Client: The target is a barstar (barnase inhibitor) domain-containing protein: MTQDPAGRTVVTIDLDGVTDKAGLMDRCARALDLPEWFGRNWDALAEVLSDHSLWPEHAEERGLLIVVRGWGEYARARPEEWEVAEEVFAEATDRAAGLFVSLG

The starting binder is this nanobody: QVQLQESGGGLVQPGGSLRLSCAASGFTFSDALMSWVRQAPGEGREWVSSIDPRGGNTFYAKSVKGRFTIARDNVKNTLYLLMDSLKSDDTAVYYCAKDGDDYNPYDISWGQGTQVTVSS

Predicted complex (target, then binder):
Amino acid sequence: MTQDPAGRTVVTIDLDGVTDKAGLMDRCARALDLPEWFGRNWDALAEVLSDHSLWPEHAEERGLLIVVRGWGEYARARPEEWEVAEEVFAEATDRAAGLFVSLG
Amino acid sequence: QVQLQESGGGLVQPGGSLRLSCAASGFTFSDALMSWVRQAPGEGREWVSSIDPRGGNTFYAKSVKGRFTIARDNVKNTLYLLMDSLKSDDTAVYYCAKDGDDYNPYDISWGQGTQVTVSS
């Protein structure tokens, strides 16, 4: 089930089978329904994650919980690149009011 | 076993203030993301505010930003919510919550709640 007990809007980013940046960007774009102009790079990801106008309907009012699943294979295959991904998620939560990211 | 005990609720008039407290035990308080969540009669739960483990970052729902302040005391294992400029729409049971962690985002532990009623 995708429902948060605290009532936040939930988006699941499933990285099962994904071990590189291109795959991660594709899964993020699909899960967040990002527009075609999304640049598919780390800086672009940081920008769209913290842009309330791109969030799902009602997420700004209710909070947005992004759950990233299946990241273990990525972290093992490309640990340094995964560290960049983690930093992008962490920085976005610092910049955007109401954004939560869980790696679970 | 996680235990959370809220206090400080009550009846106030619009524009009034309240300070909620939550005593925490049974877990490492300083490692936990802590949240306040409220529920009005007949409605779903509504996230209100969160504070990260060290208190460096605080987060607020749009409806309460600028009026509510979340704080924590990691020495006393206590979570606070300072509520100013209260409105009738703030009437709800307020729950202290040990929020989900990096690996178990939906595993939230709750207190019993404390009633806040804003009425003239």

Consultant: All the structures and binding effects discussed here are computed predictions, not measurements.

Client: The first trial is Y103H, numbering sequentially along each chain. Binder Y103, in CDR3, rests against target W71. Does the change make the association less stable?

Consultant: Yes, it is predicted to be far less stable, so Y103 stays. The variant has no reliable binding pose. Histidine's smaller, more polar ring may be a poor partner for the tryptophan.

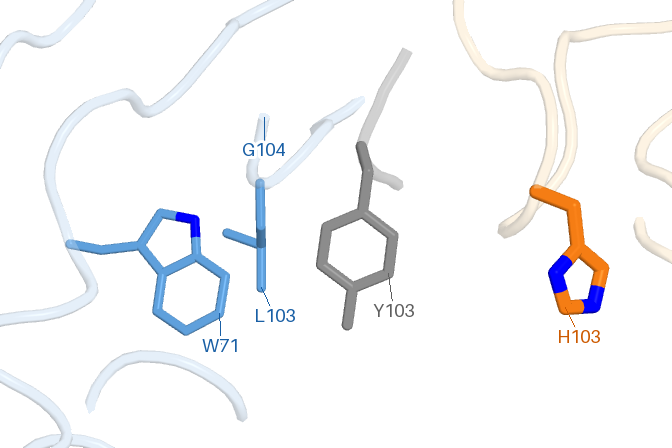
Y103H is overlaid on the parent's pose, with the old side chain gray, the new one orange, and target W71, L103 and G104 blue. Only one of the repeated predictions is pictured each time, with dashes for its possible hydrogen bonds; only those that persist from model to model count as bonds in the text.

Client: Binder F59, in CDR2, only grazes target T93 and G98. Is F59Q a gain, a loss or neutral for binding?

Consultant: A large predicted gain, and this becomes the parent. Q59 hydrogen-bonds to the backbone of target T93, A96 and G98 and lies against A97 and F100. Binder Y103 also picks up target L103. The glutamine amide probably satisfies backbone groups that a phenyl ring cannot.

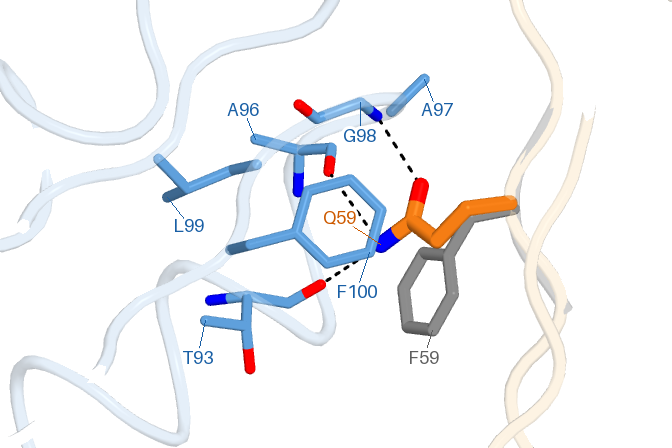
F59Q is shown with target T93 and A96 through F100.

Client: Binder Y106, in CDR3, contacts target D4, P5, V10 and L65. Is Y106G predicted to improve on the parent?

Consultant: No, it is a big step backward, and the binder cannot be placed with confidence. Glycine likely leaves a gap where the ring bridges the target's N-terminal loop and its strands.

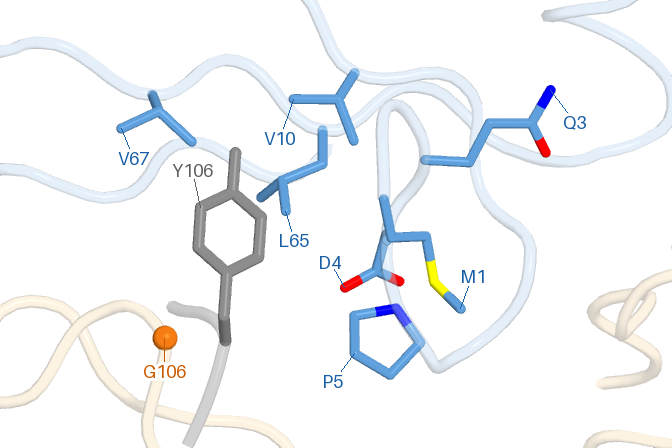
Y106G is shown among target D4, P5, V10, L65 and V67.

Client: Binder D102, in CDR3, hydrogen-bonds through its backbone to target S102 and the backbone of target L103. Does D102I reduce binding?

Consultant: No, predicted binding increases, and the change is carried forward. I102 keeps those bonds and adds packing against target L103. An uncharged side chain large enough to lean on that leucine seems to suit the site better than aspartate.

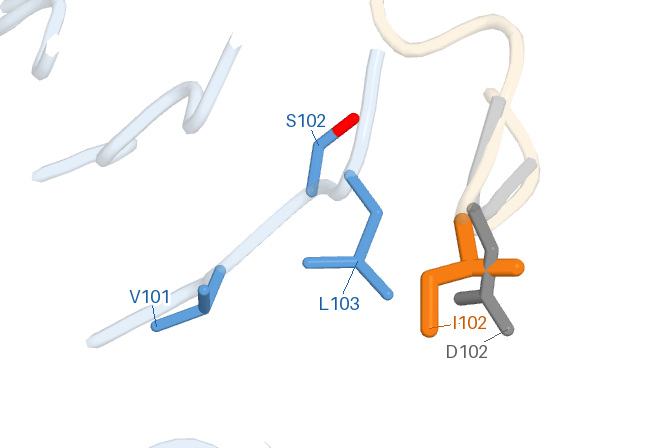
D102I is shown beside target V101, S102 and L103.

Client: Binder Y103 now touches both W71 and L103 on the target. What's the verdict on Y103D?

Consultant: Unfavourable, with much weaker predicted binding. D103 merely brushes target R69, and binder I102 loses its backbone bond to target L103. A short, charged side chain probably cannot cover this nonpolar patch, and the disturbance appears to spread to its neighbour.

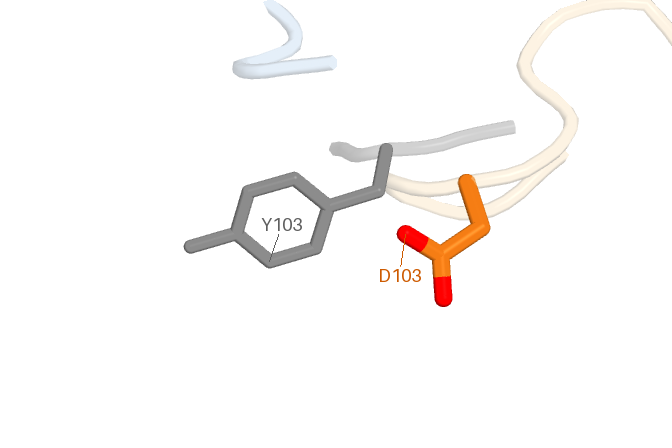
Y103D is shown with the parent overlaid on the variant's pose.

Client: Binder I102 has backbone bonds to target S102 and L103, and leans on that leucine. Quick question: does I102Q make it bind better?

Consultant: No, predicted binding stays about the same, so the parent keeps I102. Q102 makes the same bonds and packing. Its methylene groups may stand in for isoleucine, which suggests the side chain need not be wholly hydrophobic.

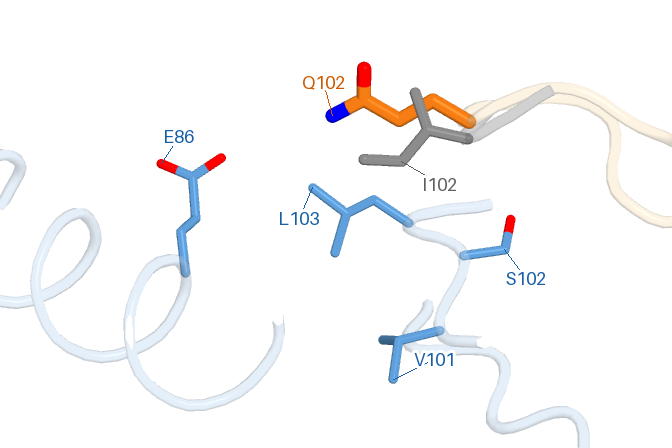
I102Q is shown with target E86, V101, S102 and L103.

Client: Binder I108, in CDR3, sits against target P5. Does I108Q destabilize the association?

Consultant: Yes, the modelled association is far less stable, with no dependable pose to inspect. Proline offers a nonpolar ring and no backbone NH, so a polar amide is plausibly a poor replacement for isoleucine here.

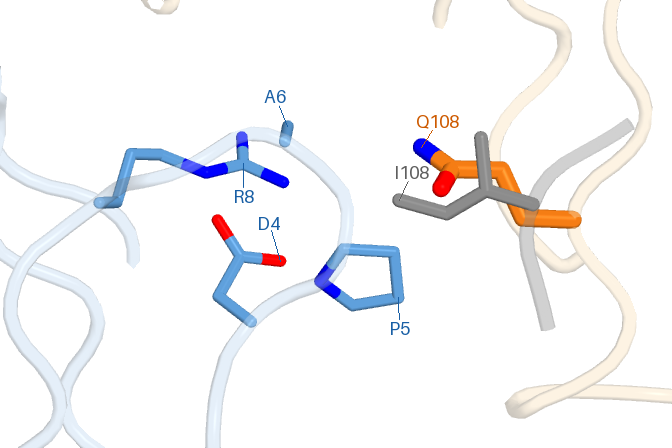
I108Q is overlaid on the parent's pose near target D4, P5, A6 and R8.

Client: Back to binder I102, with its backbone bonds and its packing on target L103. How would you label I102A: gain, loss or neutral?

Consultant: A large predicted loss, and the pose becomes uncertain. Alanine has the same backbone groups as isoleucine and glutamine, so the side chain seems to matter. A methyl may be too short to brace the loop against the target's leucine.

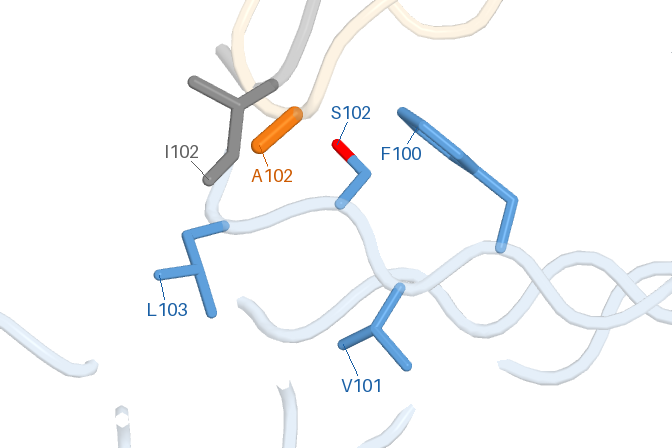
I102A is shown beside target F100 through L103.

Client: Binder P105, in CDR3, nestles against target L65, V67 and S102. Is P105G expected to be an improvement?

Consultant: No, a major step backward. G105 only skims target L103. Binder I102 loses its bond to target S102, and binder Y106 loses contact with target T2 and V10. Proline probably both fills space and holds CDR3 in shape, while flexible glycine does neither.

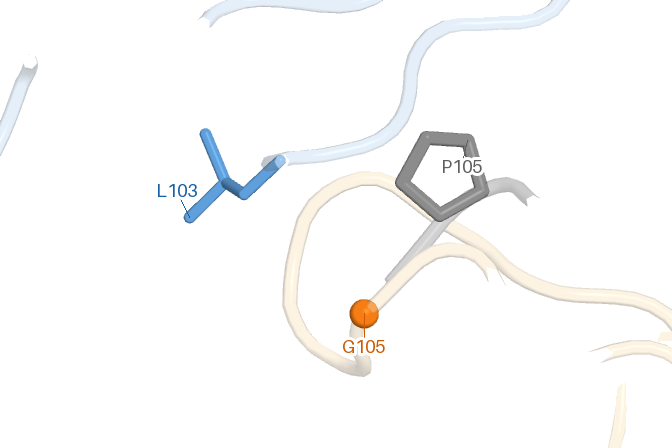
P105G is shown near target L103, with the parent overlaid on the variant's pose.

Client: In the current parent, Y106 reaches target T2, D4, P5, V10 and L65. Does Y106I reduce binding?

Consultant: Yes, predicted binding falls sharply. I106 retains only target P5. Binder W47 gains target R62, but binder L33, Q59 and Y103 lose target F100, A97 and L103, respectively. Hydrophobicity alone seems insufficient, as a short, branched side chain lacks the ring's reach.

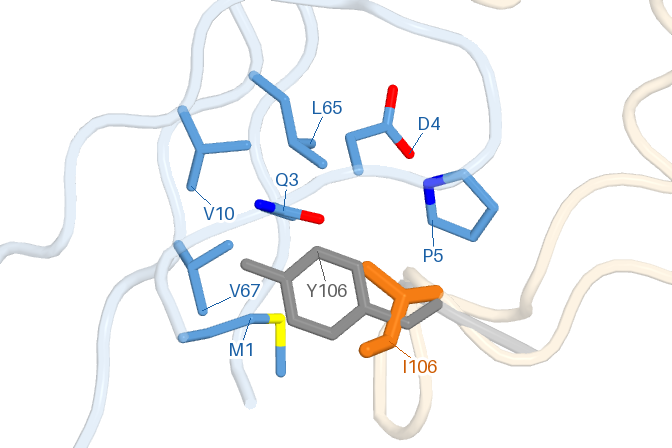
Y106I is shown among target D4, P5, V10, L65 and V67.

Client: The parent's Q59 now bonds to the backbone of target T93, G98 and L99 and touches A97 and F100. What's the verdict on Q59I?

Consultant: Unfavourable, with far weaker computed binding. I59 keeps only the contact with target F100. Like the original phenylalanine, isoleucine has no side-chain group for hydrogen bonding, which supports the idea that this stretch of target needs a polar partner.

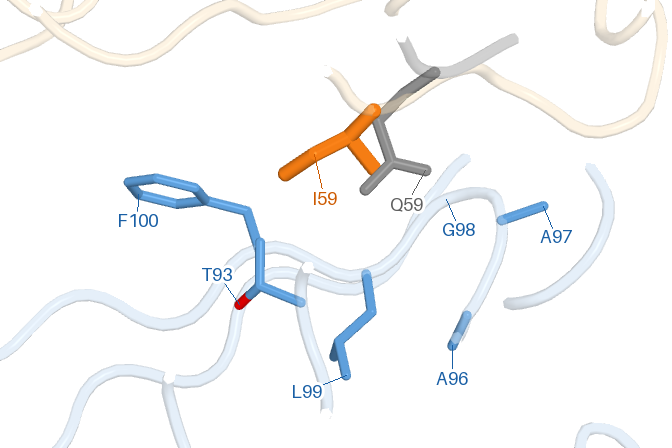
Q59I is shown with target T93 and A96 through F100.

Client: Returning to binder Y103, which lies on target W71 and L103, does Y103S make it bind better?

Consultant: No, it is predicted to bind worse. The serine makes only glancing contact with target S102, L103 and G104, and binder P105 loses target V67. Lost ring packing is the likely cost, though the contacts don't explain why histidine and aspartate cost more.

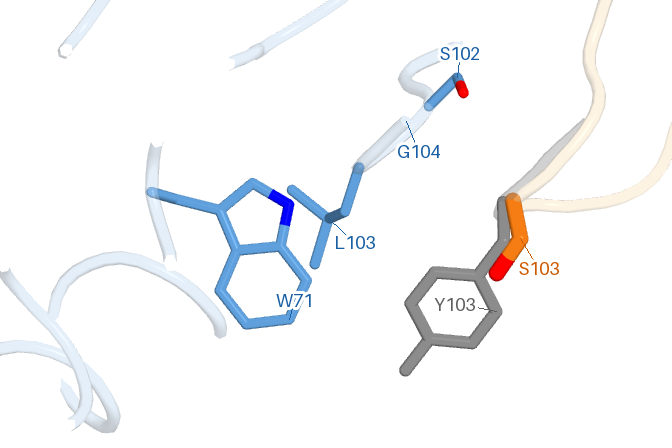
Y103S is shown with target W71, S102, L103 and G104.

Client: The next trial is Y106F, at the binder tyrosine spanning target T2, D4, P5, V10 and L65. Does the association become less stable?

Consultant: No, it is predicted to become more stable, making this the new parent. F106 keeps those contacts and adds target V67, although binder P105 loses V67 and binder I102 loses its bond to target S102. Without the hydroxyl, the ring may settle better among the nonpolar strand residues.

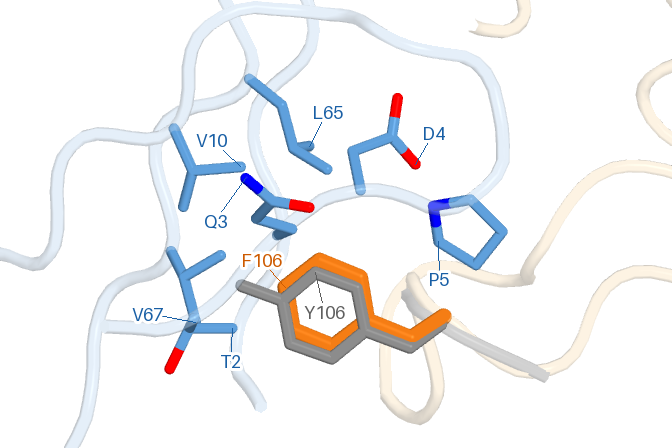
Y106F is shown among target T2, D4, P5, V10, L65 and V67.

Client: So binder F106 covers target T2, D4, P5, V10, L65 and V67. Is F106S a gain, a loss or neutral?

Consultant: A heavy predicted loss, and no trustworthy pose emerges. Small, polar serine presumably leaves the hydrophobic site unfilled, much as glycine does.

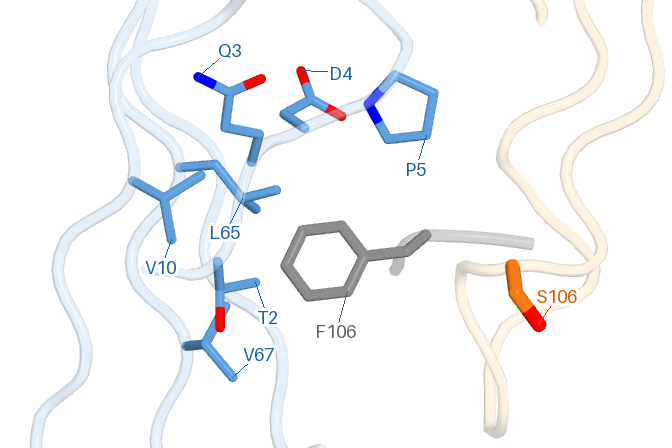
F106S is overlaid on the parent's pose among target T2, D4, P5, V10, L65 and V67.

Client: F106L replaces that same ring between the target's N-terminal loop and strands. Is it predicted to improve on the parent?

Consultant: No, it is a long step backward. L106 touches only target D4 and P5. Binder I102 gains a backbone bond to target G104 and binder P105 regains target V67, but binder Q59, I102 and Y103 lose packing on target A97, S102 and L103, respectively. Leucine, like isoleucine, misses the strands, so the site appears to need a long, flat ring.

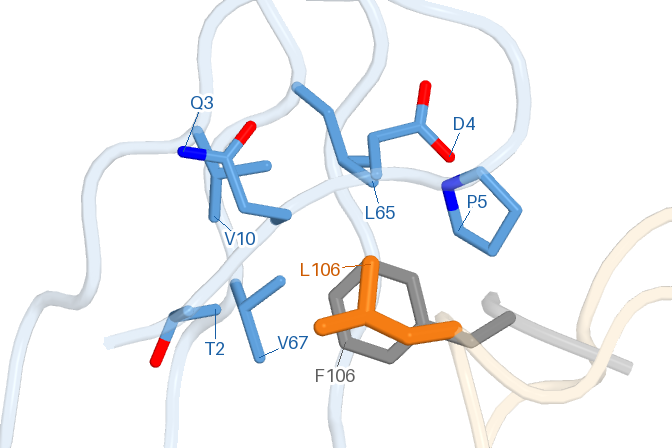
F106L is shown among target T2, D4, P5, V10, L65 and V67.

Client: Binder D99, in CDR3, forms a salt bridge with target R8. Does D99Y reduce binding?

Consultant: Yes, expected binding drops greatly. Y99 lies against target A6 and R8, but the salt bridge is gone and binder Q59 loses target A97. The added packing apparently cannot make up for the charge pairing.

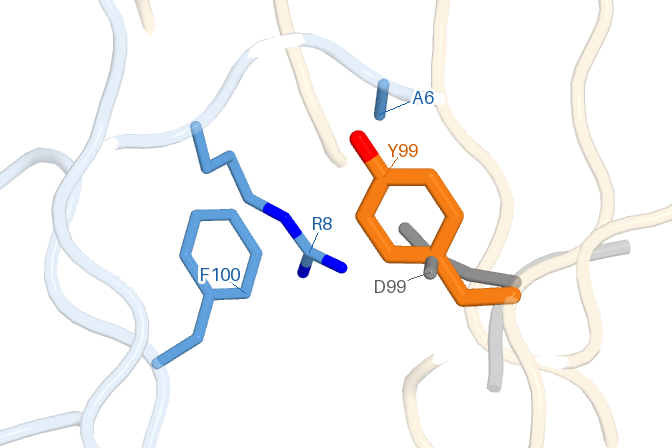
D99Y is shown with target A6, R8 and F100.

Client: Binder D101, also in CDR3, hardly reaches target S102. What's the verdict on D101S?

Consultant: Neutral. Predicted binding is essentially unchanged, so D101 stays. S101 has the same marginal contact, suggesting that neither side chain contributes much to the interface.

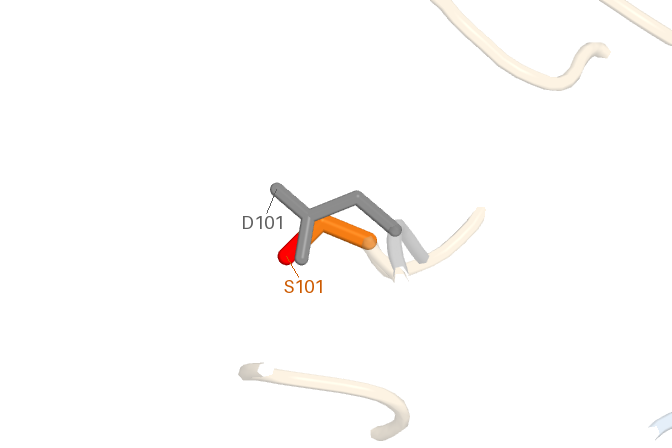
D101S is shown with no target residue close enough to draw.

Client: Which design comes out best overall?

Consultant: The one carrying F59Q, D102I and Y106F. It has a confidently modelled interface and is predicted to bind far better than the start. Its sequence is: QVQLQESGGGLVQPGGSLRLSCAASGFTFSDALMSWVRQAPGEGREWVSSIDPRGGNTQYAKSVKGRFTIARDNVKNTLYLLMDSLKSDDTAVYYCAKDGDIYNPFDISWGQGTQVTVSS

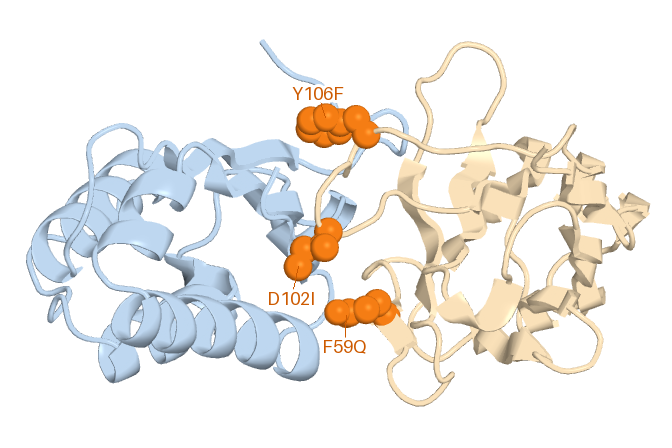
The whole final complex is shown with the target pale blue, the binder pale orange, and the side chains changed by F59Q, D102I and Y106F as orange spheres.

Client: What does this target want from a binder?

Consultant: The predictions favor a CDR3 that fits its nonpolar surfaces closely. That means an aromatic ring at binder position 106, preferably phenylalanine, reaching from target P5 to V10, L65 and V67. Around it, they favor binder Y103 against target W71 and L103, binder P105 against the strands, and binder I108 on target P5. At binder position 102, isoleucine or glutamine can pack on target L103 while the backbones pair.

The favored polar partners are glutamine at binder position 59, for the target backbone from T93 to L99, and aspartate at binder position 99, for target R8. Binder L33, V37, W47, S50 and W110 add contacts around target A6 and F100, and binder K62 forms a salt bridge with target E60, but no trial tests those positions.

The predictions argue against replacing the binder's rings at 103 and 106 with smaller or aliphatic residues, and against alanine at 102, glycine at 105 or glutamine at 108. They also disfavor trading the polar interactions at 59 and 99 for bulk. Binder position 101 looks more forgiving, accepting aspartate or serine about equally.